# Nanobody design against HisH

The target is the imidazole glycerol phosphate synthase subunit HisH from Turneriella parva.

Target sequence: MLRLGYPMSKNPRIALLDYGMGNIRSLQKAFEHLGATAKVTGDPREVEAADVLLLPGDGAFVRAMDNLRSRGLIDAIYGAHQKQKIIFGICIGFQLLFESSTEFTGAKGLGLVKGAITRLEKNAEAPAIPHIGWTTTEFKAKSRLGRGIHPHSMFYYVHSYAHRAEHMYAKATTSYGQMFTSVLEHENLFAAQFHPEKSHNAGLKLLANFLEAL

Starting nanobody, numbered sequentially along the chain: QVQLVESGGGLVQAGGSLRLACIASGRTSGIGVMAWFRQAPGKEREFVAAIYLIGGFTYYGESVKGRFTISRDNAKNTVYLQMNRLKPEDTAVYFCAAVKGFIGRSRIPGGYDFWGQGTQVTVSS

The predicted pose of the binder on its target:
């Protein structure tokens, strides 16, 4: 079938969404290090014109969704998804793809991926929340983002919430007192709960694999 | 401004090996990706392998994965293609290609600015 094809140009236009949630410069520099230009933009028209959307950010789920909404980016993201353009969510951007978060009383997300984001539980194996630091990430064999990454490679995490189950689209899982999905890949959707731009050579390899998959 | 010269081609029996080299010279500063493509008579150029000079990440075409290895000289703008377990369908002219900066999709021939003259590889049955 021809269904996988958003026709990707030789030099795809990559939009790095600036919606006021930070983590823009580090991610932009990581792509530039790999030789790819990611244009920082908060303009819905530039988002609509792009071939690839990077959804970055740190901080609160509710604030991130409010910022997307107030800046007119919700419809632009949905339009891109409808056209099967590539969307890559990173850290809070991973979480925003889901239907909801338990942050506050059930904040709604973009709803592109079934399921909810819930708070990590403190226990003997997770003595502090937020989860901060380098933790082993277990990629599945068919992961496109995980291709050629050594087993048990560590990635940098900073989050209090996660999808605390192995999602149907999971391509990697991570344990920090509980198991959670750390990488999603399904059709045009890609997402990582960790920060690949802060994860040294393994993170850089993951971003290179993303660029090669386009 | 950048010159690419391939070497190491020739005639080999099926099951054999060859090692190709590509030497970049001239204004080589800023080359980010080097690659091998091949073209059999009457066919379009086919991606063989690429290496990112930053990080050393490698990518392979499906038809050669597991049999061919791209590598580089750590100190130089030279890349190699080790071709093992060669088959008659590997017969082609092999071209070296390079680009300053990156294109992210190393398998796309149009993303490369510099090309070598090619070297013939012939695999007899």
């Amino acid at each position: 079938m021809l269904r996988l094809g958003y026709p990707m140009s030789k030099n795809p236009r990559i939009a790095l969404l600036d919606y006021g949630m930070g983590n823009i410069r580090s991610l932009q520099k990581a792509f530039e290090h790999l030789g790819a230009t990611a244009k920082v933009t908060g303009d819905p028209r530039e988002v609509e014109a792009a071939d690839v959307l990077l959804l970055p950010g740190d901080g609160a789920f509710v604030r991130a969704m409010d910022n997307l909404r107030s800046r007119g980016l919700i419809d632009a993201i949905y339009g891109a998804h409808q056209k099967q353009k590539i969307i890559f969510g990173i850290c809070i951007g991973f979480q925003l793809l889901f239907e909801s978060s338990t942050e506050f009383t059930g904040a709604k997300g973009l709803g592109l991926v079934k399921g909810a984001i819930t708070r990590l539980e403190k226990n003997a194996e997770a003595p502090a929340i937020p989860h901060i630091g380098w933790t082993t990430t277990e990629f599945k064999a068919k992961s496109r983002l995980g291709r050629g990454i050594h087993p048990h490679s560590m990635f940098y995490y900073v989050h209090s919430y996660a999808h605390r189950a192995e999602h149907m689209y999971a391509k990697a899982t991570t344990s920090y007192g509980q198991m959670f999905t750390s990488v999603l890949e399904h059709e045009n959707l890609f997402a990582a709960q960790f920060h690949p731009e802060k994860s040294h050579n393994a993170g850089l390899k993951l971003l290179a694999n993303f660029l090669e998959a386009l | 401004q950048v010159q690419l010269v391939e070497s190491g081609g020739g005639l080999v029996q099926a099951g054999g090996s060859l090692r190709l080299a590509c030497i970049a010279s001239g204004r080589t500063s800023g080359i980010g990706v080097m690659a091998w493509f091949r073209q059999a008579p009457g066919k379009e150029r086919e991606f063989v392998a690429a290496i990112y000079l930053i990080g050393g990440f490698t990518y392979y075409g499906e038809s050669v994965k597991g049999r061919f290895t791209i590598s580089r000289d750590n100190a130089k703008n030279t890349v190699y293609l080790q071709m093992n377990r060669l088959k008659p369908e590997d017969t082609a002219v092999y071209f070296c290609a390079a680009v300053k900066g990156f294109i992210g999709r190393s398998r796309i021939p149009g993303g490369y600015d510099f090309w070598g003259q090619g070297t013939q590889v012939t695999v007899s049955s």

All structures and binding effects described here are computed, and none has been measured.

1. Y59W, in CDR2 of the binder, gives a poorer predicted binder than the starting design, which serves as the reference until a mutant betters it. The tyrosine lies against target A208 and E212 and hydrogen-bonds to N209, all on a helix. The mutant cannot be placed reliably on HisH, perhaps because tryptophan is bulkier and lacks the hydroxyl.

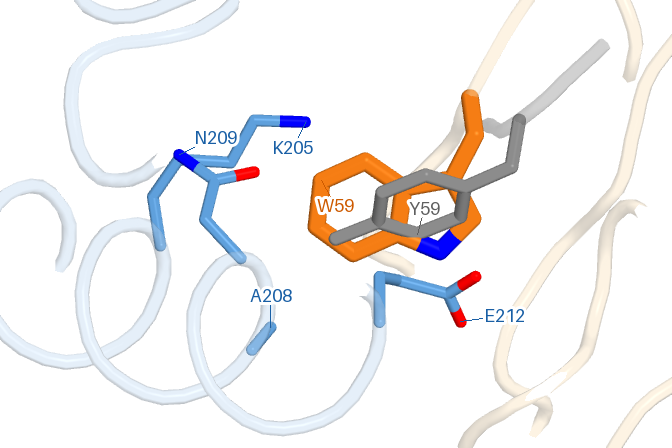
Y59W beside target K205, A208, N209 and E212, with the old side chain in gray, the new one in orange and target residues in blue. In every panel, a dashed line is a polar contact in that particular model; the description keeps to bonds found in a majority of the models.

2. G104P and R105G, together in CDR3, are predicted to impair binding. In the reference, G104 shares a backbone hydrogen bond with target E212, while R105 bonds to the main chain of target M8, S9 and L214. Proline has no amide hydrogen and glycine has no side chain to reach with, so either replacement could be responsible. The mutant's position is uncertain.

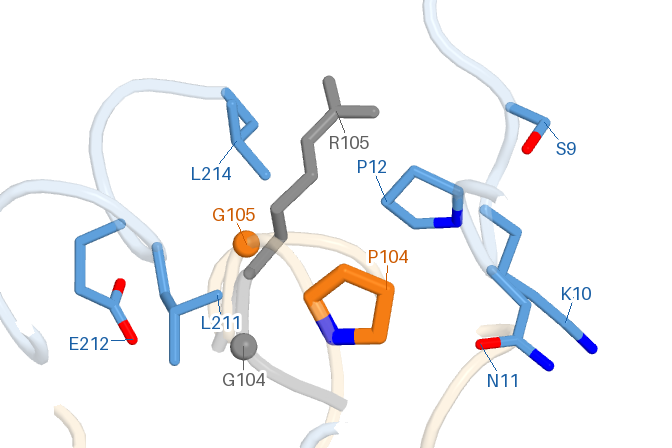
G104P and R105G superimposed on the reference pose, with target S9, K10, N11, P12, L211, E212 and L214.

3. With G32S in CDR1 and F102H in CDR3, predicted affinity increases greatly, and this mutant becomes the reference. F102 rests on target H33, L34 and G35. H102 instead meets target N11, pairs its backbone with G35 and hydrogen-bonds to the T37 main chain. S32 only grazes target L34 and G35, and binder G104 loses its bond to E212. A polar ring plausibly suits this exposed loop backbone, but neither replacement is tested alone.

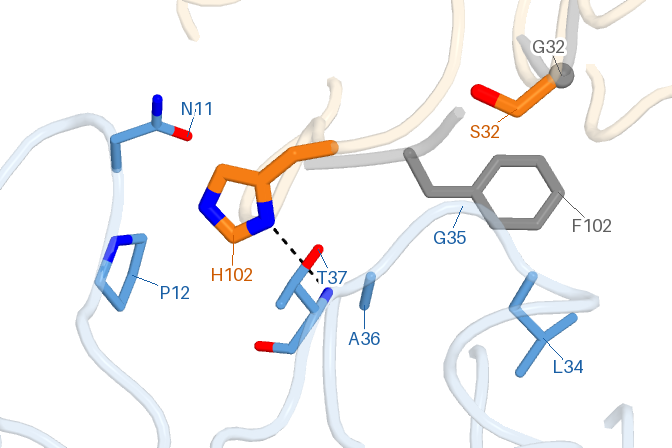
F102H and G32S, with the old binder overlaid on the new pose, near target N11, P12, L34, G35, A36 and T37.

4. F57D, in CDR2, is computed to be strongly unfavorable. The phenyl ring covers target L34, L204, K205 and A208, a largely hydrophobic patch. Aspartate yields no dependable complex. It probably gives up too much nonpolar surface and brings a charge that is costly to bury, even with a lysine nearby.

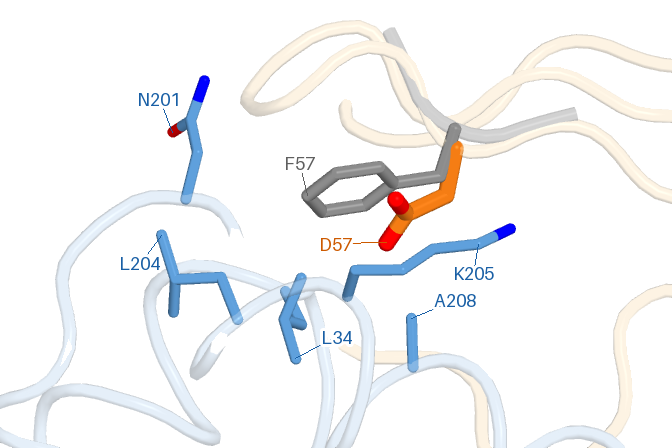
F57D superimposed on the reference pose, with target L34, N201, L204, K205 and A208.

5. F57Y, at the same position, makes computed binding go down sharply. Tyrosine keeps the packing against target L34, L204, K205 and A208 and adds a hydrogen bond to the N201 backbone, but binder S106 loses its backbone bond to target E212. Accommodating the hydroxyl may shift the binder, although the contacts do not fully explain so large a drop.

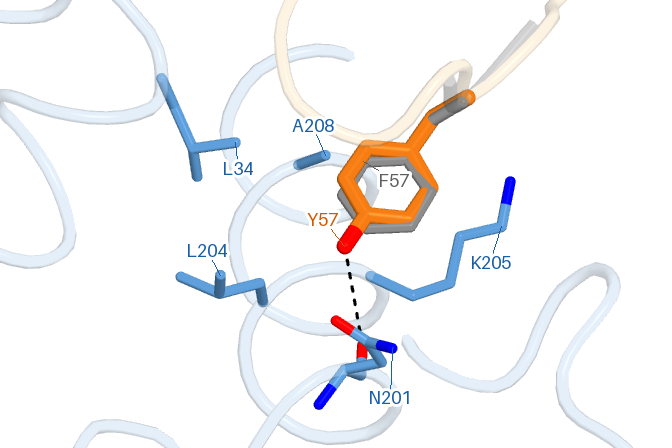
F57Y among target L34, N201, L204, K205 and A208.

6. H102V, in CDR3, is a poorer predicted binder than the reference. Valine preserves the backbone pairing with target G35, but gives up the contact with N11 and touches T37 without bonding to it. Binder R107 also comes near the like charge of target R147. The result suggests that nonpolar contact cannot stand in for histidine's polar ring.

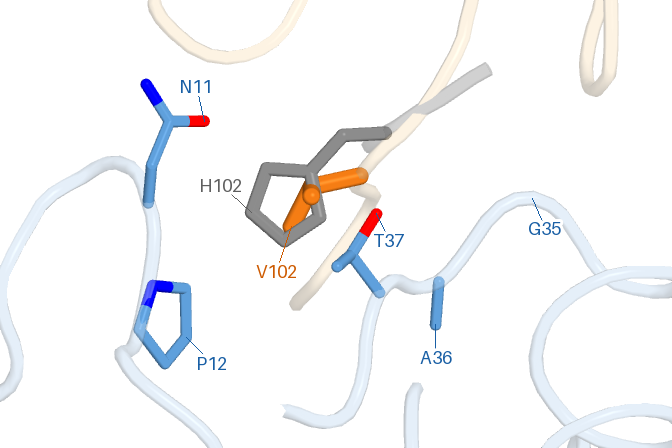
H102V with target N11, P12, G35, A36 and T37.

7. H102L and R107L, both in CDR3, are predicted to impair binding severely. In the reference, H102 bonds to target G35 and T37, and R107 to the backbone of target E212 and L214. Leucine side chains cannot form hydrogen bonds, which may be why no convincing binding mode emerges. Each replacement's share of the loss is unknown.

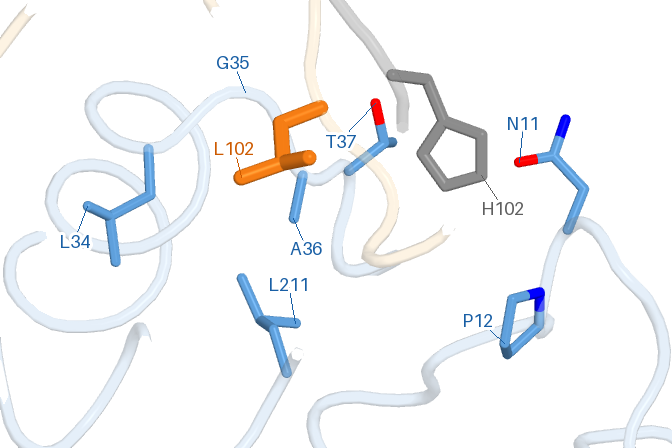
H102L superimposed on the reference pose, with target N11, P12, L34, G35, A36, T37 and L211.

8. I103G, in CDR3, is computed to be favorable and is carried forward into the reference. Isoleucine's steady contact is a backbone bond to target G35, whereas glycine lightly brushes target P12, I14, L211 and L214. No strong new contact at this position explains the gain. Removing a branched side chain may let the loop settle more comfortably.

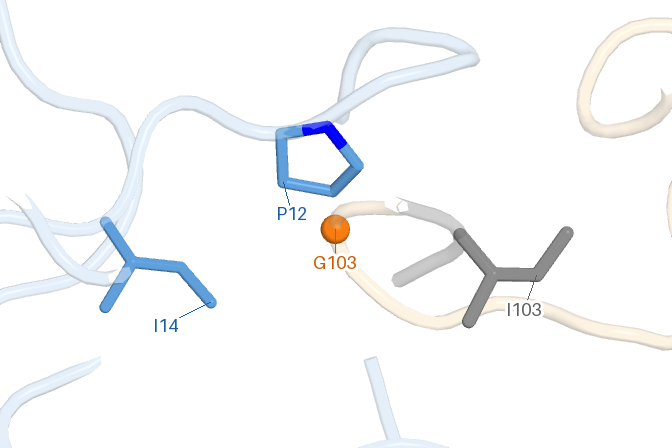
I103G, with the old binder overlaid on the new pose, near target P12 and I14.

9. With Y59H in CDR2, predicted affinity decreases steeply. Y59 now hydrogen-bonds to target K205 as well as N209, while still lying on A208 and E212. The mutant has no well-defined placement. Histidine is aromatic and polar but shorter, and since the larger tryptophan also loses, the site seems to need tyrosine's particular reach and shape.

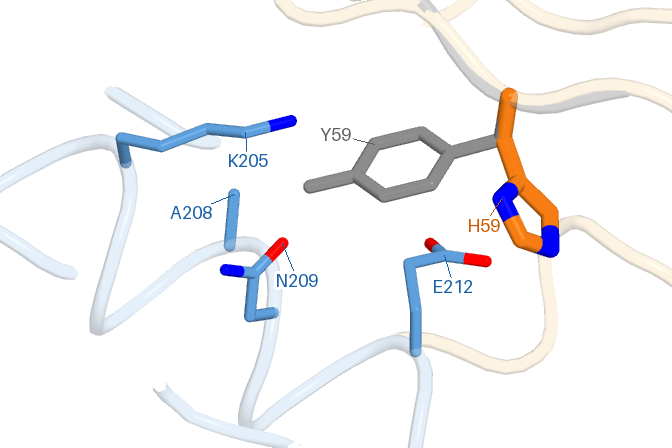
Y59H superimposed on the reference pose, with target K205, A208, N209 and E212.

10. H102G, in CDR3, makes computed binding go down. The backbone pairing with target G35 survives, but histidine's packing on that residue and its bond to the L34 main chain disappear. Binder F57 also parts from target N201, and binder R105 loses its backbone bond to target L211. The ring may therefore help seat the wider interface.

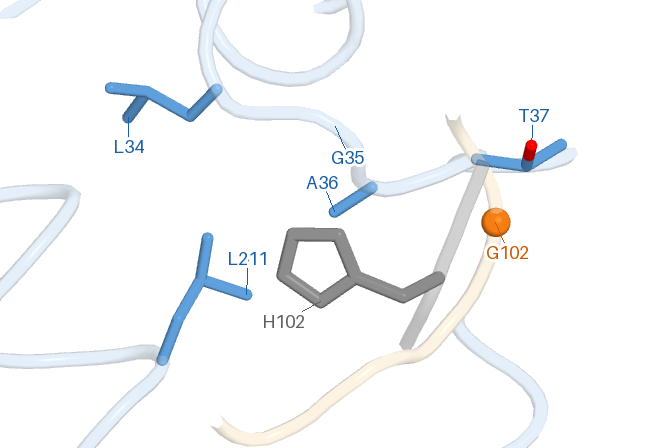
H102G with target L34, G35, A36, T37 and L211.

11. F57L, in CDR2, gives a much poorer predicted binder. Phenylalanine spans target L34, N201, L204, K205 and A208, while the leucine mutant finds no reliable orientation. Hydrophobicity alone appears insufficient. Taken with aspartate and tyrosine, this points to a preference for a flat ring without a polar tip.

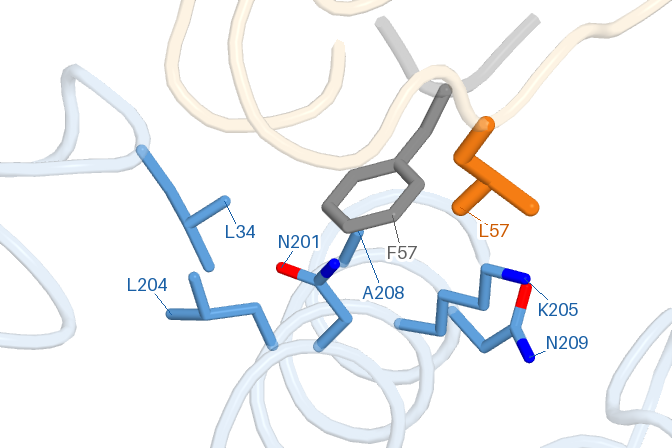
F57L with target L34, N201, L204, K205, A208 and N209.

12. Y52I, also in CDR2, is computed to be highly unfavorable. Y52 sits against target L34, A208 and E212 and hydrogen-bonds to that glutamate. Isoleucine has neither the broad ring nor the hydroxyl, so probably both roles suffer, though the modelled complex is too uncertain to show this.

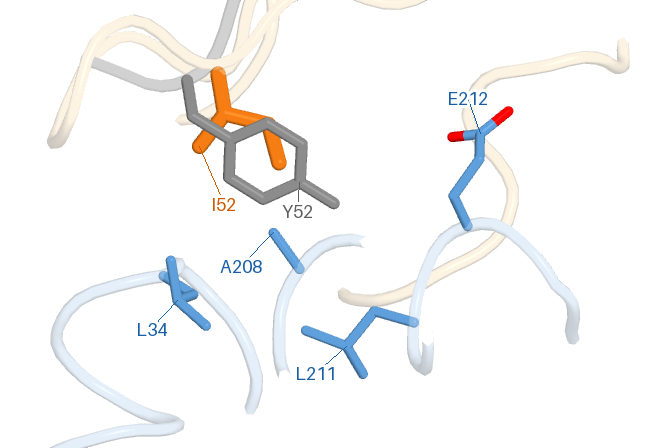
Y52I with target L34, A208, L211 and E212.

13. G111W, in CDR3, is predicted to impair binding. Glycine just reaches target N11, and even tryptophan only skims N11 and G35. Binder I108 gains a contact with target K10, but binder R105 loses its bonds to the backbone of target M8 and L211. The added bulk seems to disturb the loop while offering little packing of its own.

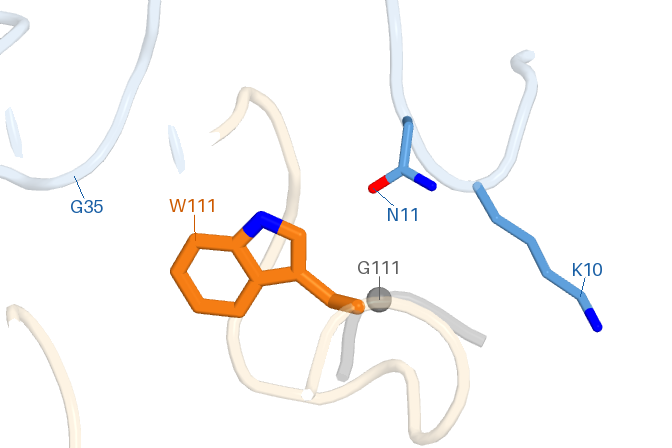
G111W with target K10, N11 and G35.

14. With R105F in CDR3, computed binding goes down by a wide margin. Arginine lies along target M8, P12 and L214 and hydrogen-bonds to the main chain of M8, S9, L211 and L214, bridging segments near both ends of HisH. The mutant cannot be positioned with confidence. Phenylalanine could supply packing, but the likely problem is that its side chain donates nothing to backbone carbonyls.

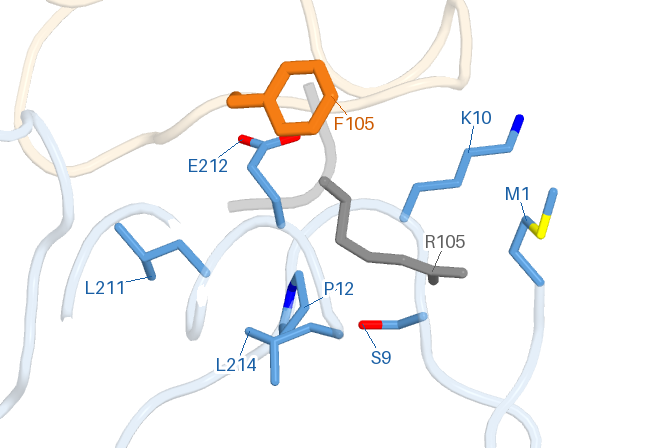
R105F superimposed on the reference pose, with target M1, S9, K10, P12, L211, E212 and L214.

15. R107Y, in CDR3, is a better predicted binder and becomes the reference. By this stage R107 makes only glancing contact with target M1 and E212, whereas tyrosine hydrogen-bonds to the backbone of target L214. Exchanging a flexible, little-used charged side chain for a more rigid one with a defined partner may account for the gain.

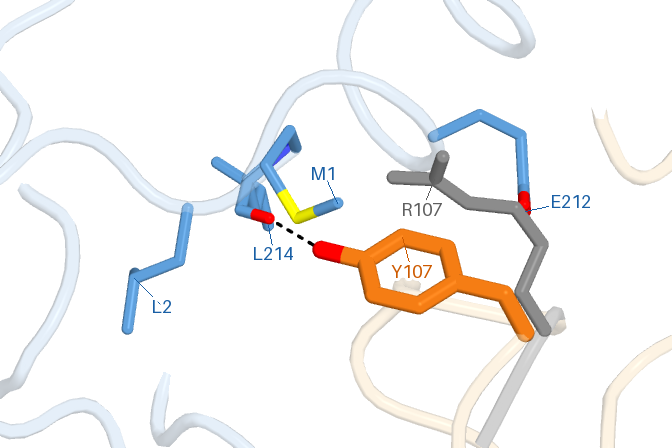
R107Y with target M1, L2, E212 and L214.

16. With G30S in CDR1, predicted affinity decreases. Neither residue has a lasting contact with HisH, yet binder Y107 loses its bond to target L214. The effect is presumably indirect, perhaps through a loop shape that glycine adopts more easily. The local contacts offer no explanation.

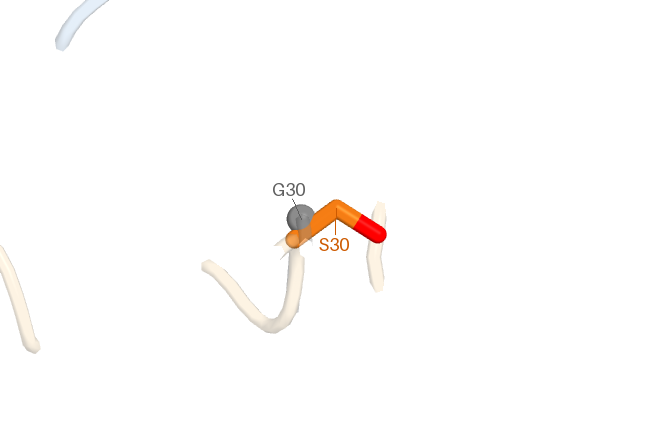
G30S, with no target residue near enough to be drawn.

17. I108F, in CDR3, is predicted to impair binding greatly. Neither side chain steadily engages the target, but contacts shift elsewhere. Binder R105 gains a bond to target L214, and binder Y107 to target R147. Meanwhile binder Y52 leaves target A208, and binder H102 loses its bond to target L34 and its packing on G35. The larger ring may reshape CDR3 at the expense of more valuable contacts.

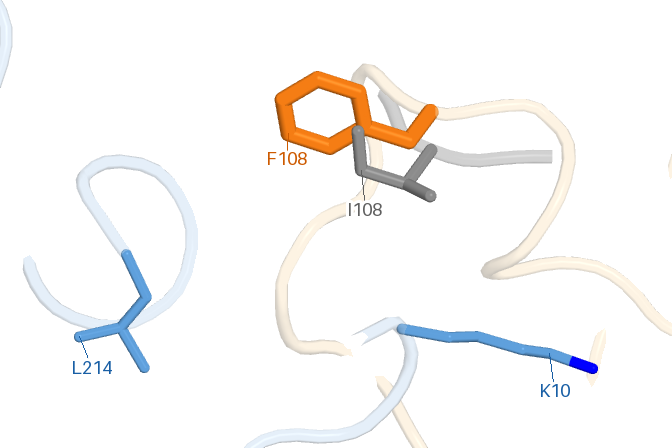
I108F with target K10 and L214.

18. G30S in CDR1, combined with G103K in CDR3, is computed to be unfavorable. S30 again stays clear of HisH. G103 bonds through its backbone to target N11, while lysine leans on N11 and P12 without that bond. Since G30S loses by itself, the decline cannot be assigned to the lysine.

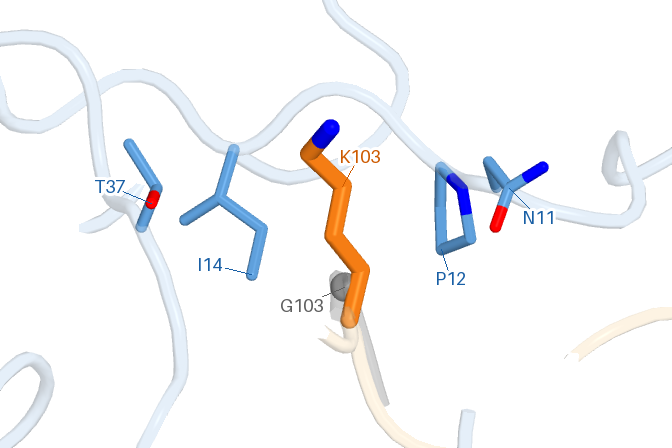
G103K with target N11, P12, I14 and T37.

The best design overall is mutant 15, which carries G32S, F102H, I103G and R107Y. It is a far better predicted binder than the starting nanobody, and its interface is modelled with confidence.

Final sequence: QVQLVESGGGLVQAGGSLRLACIASGRTSGISVMAWFRQAPGKEREFVAAIYLIGGFTYYGESVKGRFTISRDNAKNTVYLQMNRLKPEDTAVYFCAAVKGHGGRSYIPGGYDFWGQGTQVTVSS

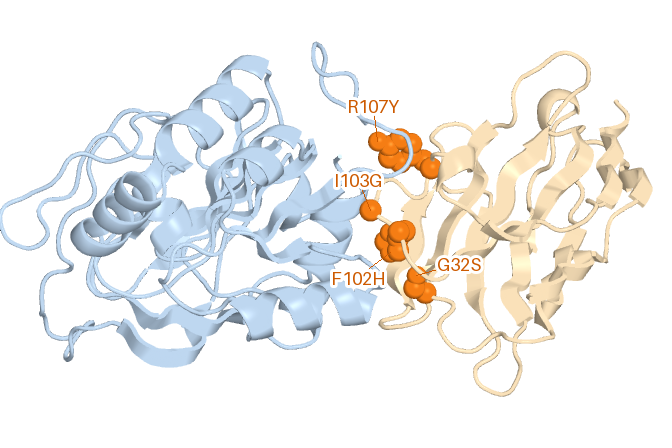
The whole final complex, with HisH in pale blue, the binder in pale orange and the side chains that differ from the start as orange spheres.

On the target helix from N201 to E212 and the neighboring L34, the predictions favor the aromatic CDR2 already present at the start. Binder Y52 and Y59 combine ring packing with hydrogen bonds to target E212 and N209, respectively, and binder position 57 does best with phenylalanine's nonpolar ring. Every replacement tried at these positions lowers predicted affinity, including conservative ones. Binder I54 touches target H33, and framework K65 lies near the like charge of target R147, but both remain untested.

In CDR3, the predictions favor residues that hydrogen-bond to exposed target backbone: histidine at 102 for L34 and G35, arginine at 105 for S9 and L211, and tyrosine at 107 for L214. Glycine is preferred to isoleucine at 103. Binder S106, never varied, bonds to target E212, and the separate value of S32 in CDR1 is unknown.

The computed results argue against aliphatic residues or glycine at binder position 102, against removing the arginine at 105, and against large aromatics at 108 and 111. They also favor keeping binder G30, since even a residue with no steady target contact can alter predicted binding.